Changing a minibinder against a clostridial DUF370 protein

An aspartate on one of the target's helices stood out at this binding site, a negative charge next to a broad patch of hydrophobic side chains. The target was a DUF370 domain-containing protein from Clostridia, and its designed partner was an 80-residue minibinder. All structures and binding outcomes described here were computed, and none was measured.

Target sequence: MDLLHIGGDAMVDIGEVIAIVSRDTAMRSRDTRRAIDAAIGSGRIRSISDAPEKSYVLMERNGALTVWSSPIAAETLLKRAAGRVCALNE

Starting binder: MWRRQRFRLTDGSILDIYSNDDGTFILEFRDSDRVRVRVESDDLFEALYRVRRERRRLGIPVNDIAFLDDDTPIEDVTVQ

In silico complex, binder last:
Amino acid sequence: MDLLHIGGDAMVDIGEVIAIVSRDTAMRSRDTRRAIDAAIGSGRIRSISDAPEKSYVLMERNGALTVWSSPIAAETLLKRAAGRVCALNE
Amino acid sequence: MWRRQRFRLTDGSILDIYSNDDGTFILEFRDSDRVRVRVESDDLFEALYRVRRERRRLGIPVNDIAFLDDDTPIEDVTVQ
Repeated sequence: MDLLHIGGDAMVDIGEVIAIVSRDTAMRSRDTRRAIDAAIGSGRIRSISDAPEKSYVLMERNGALTVWSSPIAAETLLKRAAGRVCALNE
Repeated sequence: MWRRQRFRLTDGSILDIYSNDDGTFILEFRDSDRVRVRVESDDLFEALYRVRRERRRLGIPVNDIAFLDDDTPIEDVTVQ
């Protein structure tokens, strides 16, 4: 089991992480903004701390989708997950 | 009008996200030349979760993380 630190005391199994979304993408992309709003409206979003969020971490937990708002920048989480992150590269 | 974002996974498989102006998404996971999982939804995050879940049910490794970023190229395409 490989763990990923996503802020505060929160450590998650990296194998349960589906995607990482930067705050900038969540603010600028219509499709991503709608998805965040839907997660809020359905009660699937959880905050790690009172600090302003810098990223969102999508994960499957107990057979369900959970979205964590993380105070850690997406680029930092990418570095912590080195070797497992995929991005579009054409 | 559909836009496509393509993610190439470390094992050479591909995840395509097609986004329609009407808010509909089609996600296609491919290995080799075959679409192994296809999901249509109006909730992008739910669709990503369903693709991951179906890959697990099919015994396909799910050891990758998608980085959703504004830098991902967008391509206008027609989807049947």

That aspartate, Asp31, faced the binder's sheet. The binder's helix lay across the hydrophobic patch and reached target Glu60, while a binder loop paired backbone to backbone with the target strand carrying Ile18 and Ile20. A script chose the changes. Each variant was made from and compared with the current lead, which at first was the starting design.

Arg52Trp changed a binder helix residue that had hydrogen-bonded to the backbone of target Val17 and rested against Ile18. The variant was predicted to bind more weakly and was dropped. Tryptophan still touched Ile18, but the hydrogen bond disappeared and the binder shifted. A bulky ring was probably a poor substitute for a flexible side chain able to reach the target backbone.

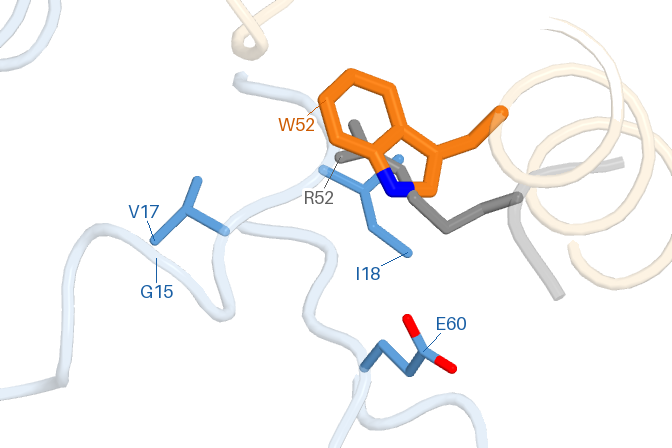
Arg52Trp near target Gly15, Val17, Ile18 and Glu60, with the old side chain gray, the new one orange and target residues blue. Only one of the repeated predictions is pictured each time, with dashes for its possible hydrogen bonds; the discussion ignores those that don't recur across predictions.

Phe45His, Leu68Gln and Asp70Asn came together. On the binder helix, Phe45 had nestled among target Val21, Ala35, Ile36, Leu58 and Val67. In the binder loop, Leu68 had touched target Ala19 and Val21 and paired with the Ile20 backbone, while Asp70 had met Thr25. The combination was expected to hurt badly and was discarded. No reliable bound arrangement emerged. Placing polar groups against hydrophobic surface was a plausible cause, though no single change could be blamed.

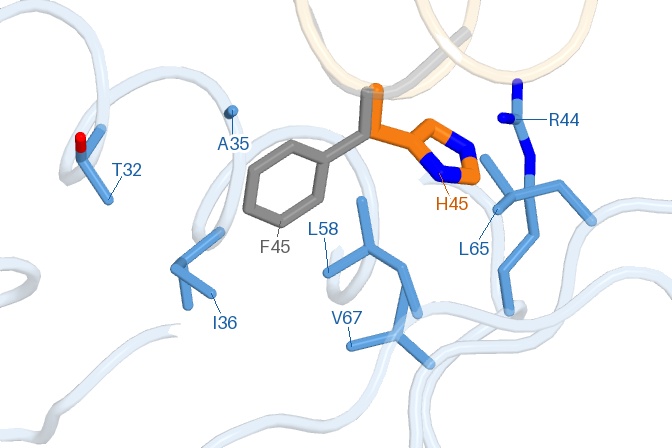
Phe45His, laid onto the earlier design's pose, among target residues including Ala35, Ile36, Leu58 and Val67.

Val62Phe, Ala66Ser and Asp69Glu all fell in the binder loop. Val62 and Asp69 had only grazed target Gly15 and Thr25, respectively, whereas Ala66 had touched Ala19 and made backbone hydrogen bonds with Ile18 and Ile20. Together they were predicted to impair binding, so the current lead stayed. Phe62 settled against Gly15 and Glu69 remained peripheral, but the binder moved and Ser66 lacked the bond to Ile18. Poorer strand pairing may have mattered, whichever change caused it.

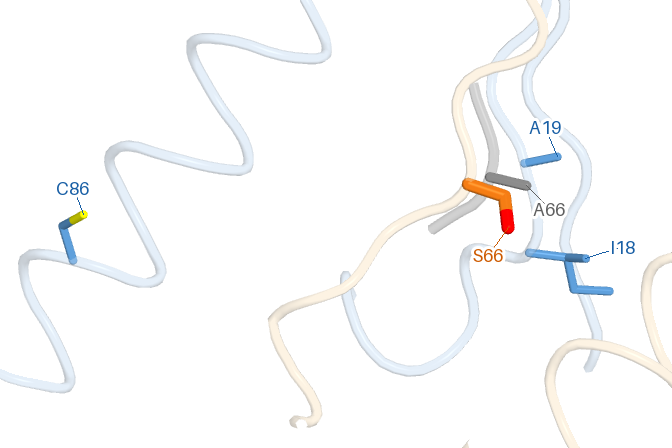
Ala66Ser beside target Ile18, Ala19 and Cys86.

Glu46Asp shortened a binder helix residue that had brushed target Arg44 and Leu65. Predicted binding was about the same, and the change was not kept. Aspartate still skimmed Leu65, and contacts elsewhere were traded, including the loss of binder Arg3's salt bridge to target Asp31. Position 46 seemed too marginal for its length to matter much.

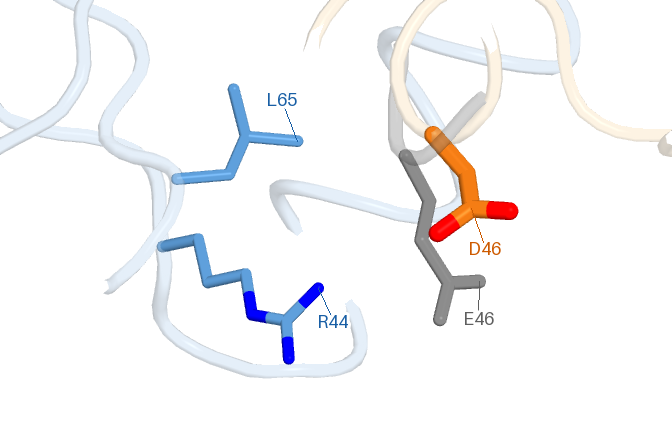
Glu46Asp with target Arg44 and Leu65.

Tyr49Arg replaced a ring on the binder helix that had lain against target Ile18, Glu60, Gly63, Ala64 and Leu65, hydrogen-bonding to the Gly63 backbone. Weaker binding was predicted, and the variant was set aside. Arginine kept that bond and formed a salt bridge with Glu60, but the binder shifted and its Arg56 lost its own bridge to Glu60. The new charge may simply have displaced an existing partner while covering less surface.

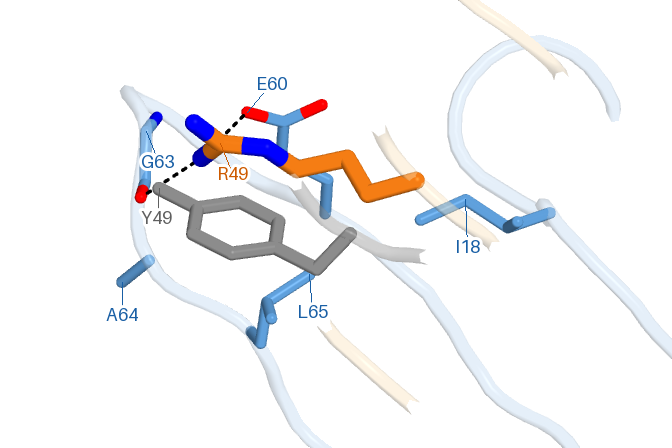
Tyr49Arg among target Ile18, Glu60, Gly63, Ala64 and Leu65.

Arg3Lys altered the residue on the binder's first strand that had formed a salt bridge with target Asp31. This change was expected to hurt and was not adopted. Lysine found no lasting target contact despite its positive charge, and the binder helix lost hydrogen bonds to target Gly15 and Gly63. Arginine's longer reach and forked tip probably suited the aspartate better.

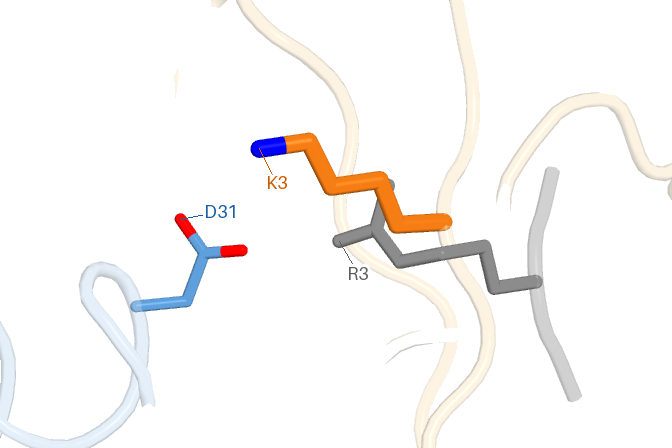
Arg3Lys near target Asp31.

Arg3Asp reversed the charge of that same partner of target Asp31. It was predicted to impair binding severely, and arginine stayed. Like lysine, aspartate held no stable contact with the target. A short, negative side chain near another aspartate might have added repulsion to the loss of the bridge, which would fit the larger penalty.

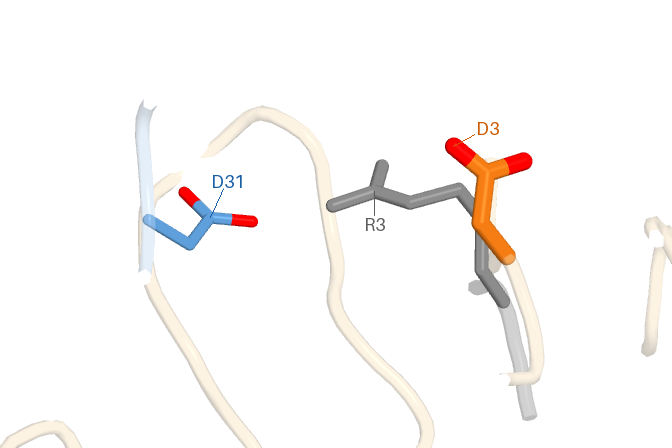
Arg3Asp near target Asp31.

Thr72Ser removed a methyl group from a binder strand residue that had leaned on target Leu88. Binding was expected to be essentially unchanged, and the current lead stood. Serine no longer held on to the target, suggesting that this particular contact was worth little.

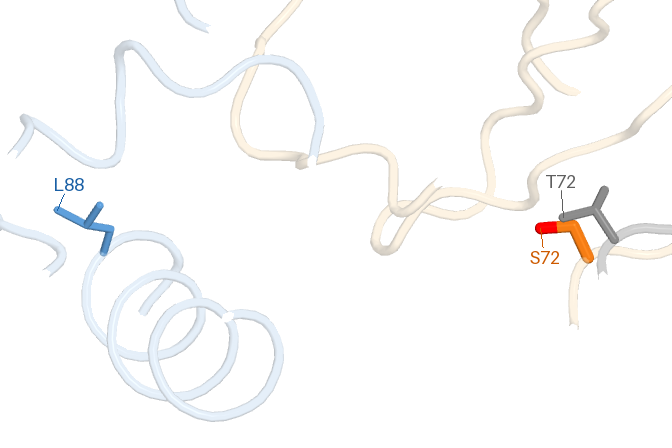
Thr72Ser beside target Leu88.

Arg6Glu, Phe45Met and Tyr49Leu made up the next variant. Arg6, on the binder's first strand, had lightly touched target Leu88 and Glu90. Phe45 had filled the hydrophobic patch, and Tyr49 had covered the surface around target Ile18 and Leu65. The variant was predicted to bind more weakly and was rejected. Glu6 had no persistent partner, Met45 stayed in the patch and reached target Ala39 and Leu65, and Leu49 touched only Glu60. Losing both rings may have loosened the fit, but that could not be separated from the charge reversal.

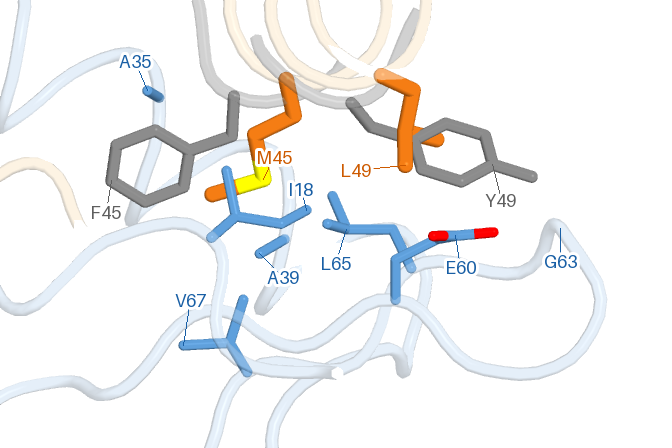
Phe45Met and Tyr49Leu with target residues including Ile18, Ala35, Ala39, Glu60 and Leu65.

Pro73Ser changed another binder strand residue that had rested on target Leu88. It was expected to hurt greatly, and proline was retained. The complex could not be modelled with confidence, so there were no new contacts to read. Proline restricts the backbone, and its ring may have held this stretch in shape as well as offering a nonpolar surface.

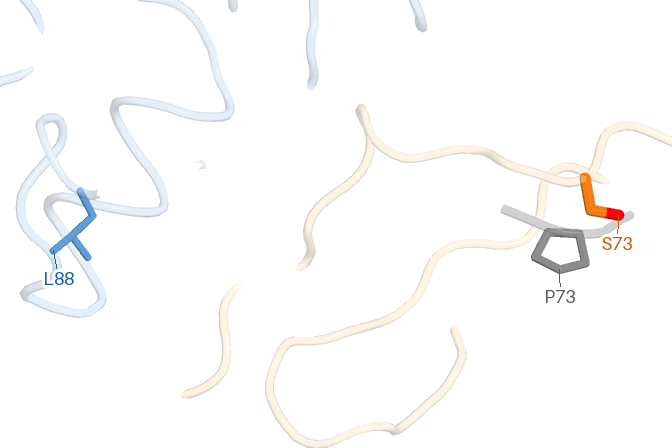
Pro73Ser beside target Leu88.

Phe45Arg put a charge where the binder's ring had met target Val21, Ala35, Ile36, Leu58 and Val67. The prediction was for far weaker binding, and the variant went no further. Again the binder had no dependable placement. Burying a charge among hydrocarbons is costly, and a need for a nonpolar residue here would also fit the histidine-containing variant faring worse than the methionine-containing one.

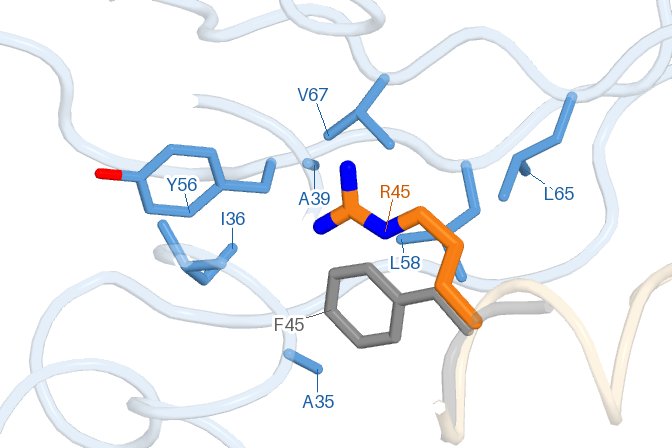
Phe45Arg, laid onto the earlier design's pose, among target residues including Ala35, Ile36, Leu58 and Val67.

Leu9Met changed a residue on the binder's first strand that had touched target Cys86. It made no appreciable difference to predicted binding and was not carried forward. Methionine met the same cysteine, so either hydrophobic side chain appeared adequate.

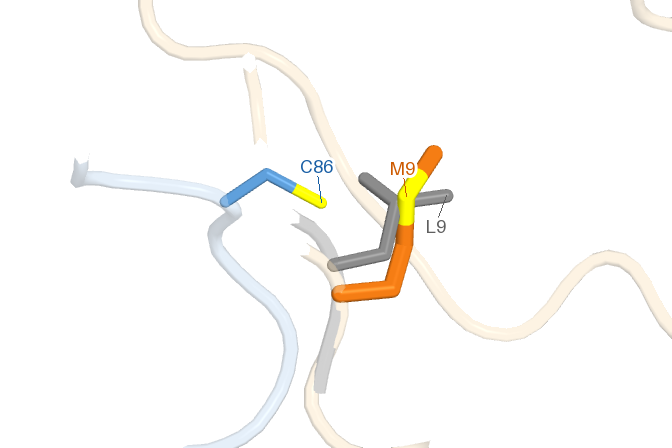
Leu9Met next to target Cys86.

Pro73Gly removed the binder ring that had sat against target Leu88. This was predicted to impair binding, leaving the current lead in place. Glycine made no lasting contact, the binder shifted, and its Tyr49 lost the hydrogen bond to target Gly63. Both replacements pointed to a role for proline's rigidity or packing, although the contacts did not explain why serine fared worse.

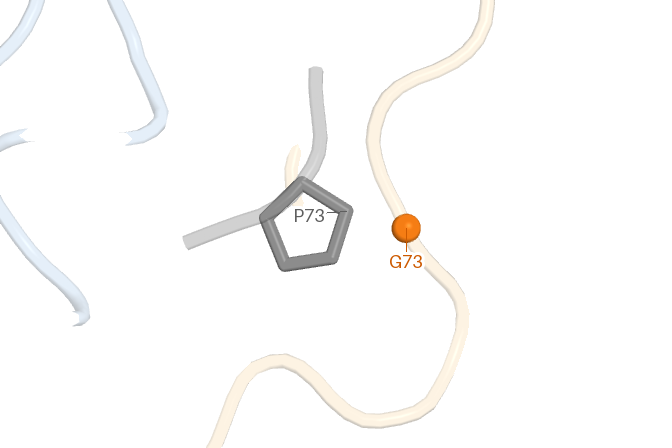
Pro73Gly, with the old binder laid onto the new pose and no target residue close enough to draw.

Ala66Val enlarged the binder loop residue that had touched target Ala19 and paired with the backbones of Ile18 and Ile20. The variant was predicted to bind more tightly and became the current lead. Valine kept the pairing, though not the Ala19 contact. Elsewhere, binder Phe45 reached target Thr32, and the backbone of binder Asp42 bonded to target Arg34. Branched valine favors an extended backbone, so it may have steadied the pairing that had frayed in the serine-containing variant.

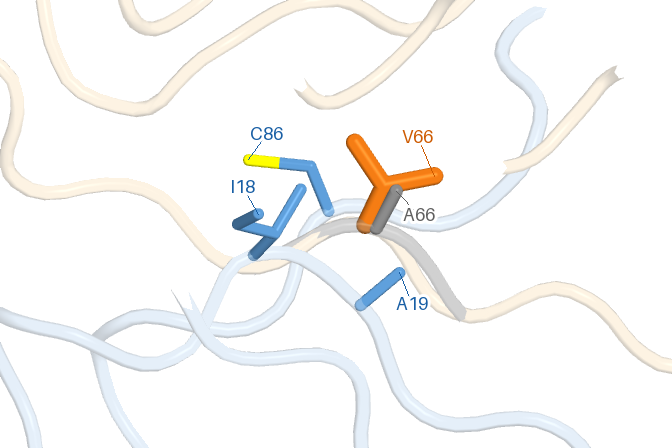
Ala66Val beside target Ile18, Ala19 and Cys86.

Phe25Leu replaced a ring on the binder's third strand that had pressed against target Asp31. The change was expected to help, and it joined Val66 in the current lead. Leucine still touched Asp31. Binder Ser19 regained a hydrogen bond to that aspartate, lost in the previous step, while binder Leu44 and Leu48 reached target Asp31 and Leu58, respectively. The smaller side chain probably let sheet and helix settle closer to the target.

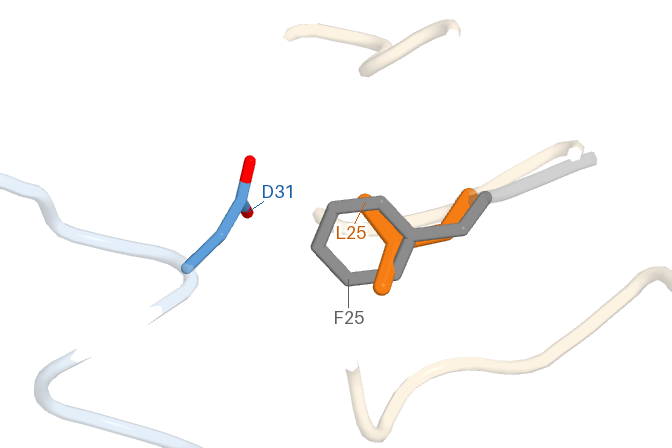
Phe25Leu against target Asp31.

Asp43Asn, Tyr49Leu and Thr72Val were tried together. In the current lead, loop residue Asp43 had grazed target Ala35 and Ala38, and Thr72 had hydrogen-bonded to target Asn89. Tyr49 had touched target Ile18, Glu60 and Leu65 and bonded to the Gly63 backbone. The set was predicted to improve binding, and all three changes were kept. Asn43 remained peripheral, Val72 had no regular partner, and Leu49 preserved the packing without the hydrogen bond. Binder Arg52 gained a salt bridge to target Glu60 and a bond to the Gly15 backbone, perhaps using room freed by the ring. Tyr49Leu had also appeared in a losing combination, however, and no change here could take sole credit.

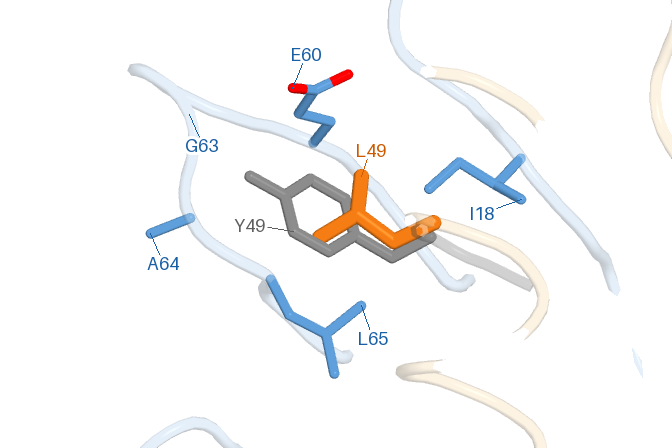
Tyr49Leu among target Ile18, Glu60, Gly63, Ala64 and Leu65.

Tyr18Ala trimmed a residue on the binder's second strand that had made no sustained contact with the target. The variant was predicted to bind more weakly, so tyrosine stayed. Alanine made no such contact either, and the interface offered no explanation. The ring may have supported the binder's own fold.

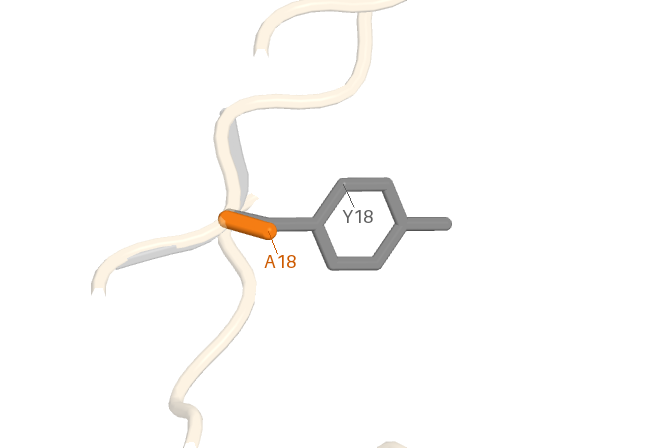
Tyr18Ala in the binder, with no target residue near enough to draw.

The best design overall carried Phe25Leu, Asp43Asn, Tyr49Leu, Ala66Val and Thr72Val. It was predicted to bind far more tightly than the start, and its interface was modelled with confidence.

Final binder: MWRRQRFRLTDGSILDIYSNDDGTLILEFRDSDRVRVRVESDNLFEALLRVRRERRRLGIPVNDIVFLDDDVPIEDVTVQ

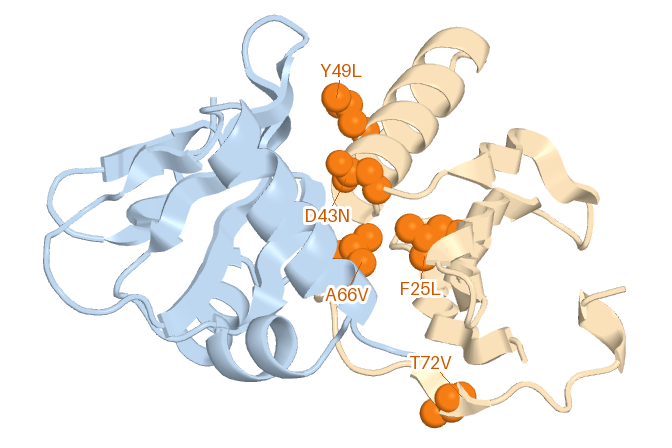
The whole final complex, with the target pale blue, the binder pale orange and side chains that differ from the start as orange spheres.

For this target, the predictions favored a hydrophobic helix face beside a well-paired backbone. Binder Phe45 sat in the patch around target Ile36, Leu58 and Val67, supported by Leu48 and Leu49. Binder residues 65 to 68 laid nonpolar side chains and backbone hydrogen bonds along the target strand, with valine preferred at 66. At the rim, binder Arg52 and Arg56 met target Glu60, and Arg52 also bonded to the target backbone. Against target Asp31, the predictions favored leucine over phenylalanine at binder position 25, with Ser19 supplying a hydrogen bond.

The predictions also favored keeping binder Arg3, Tyr18 and Pro73, even though none held a steady target contact in the final model. Conservative changes at 9, 46 and 72 were tolerated. The changes to avoid, by these predictions, were arginine at 49, tryptophan at 52 and, above all, arginine in the hydrophobic seat at 45, aspartate at 3 or serine at 73.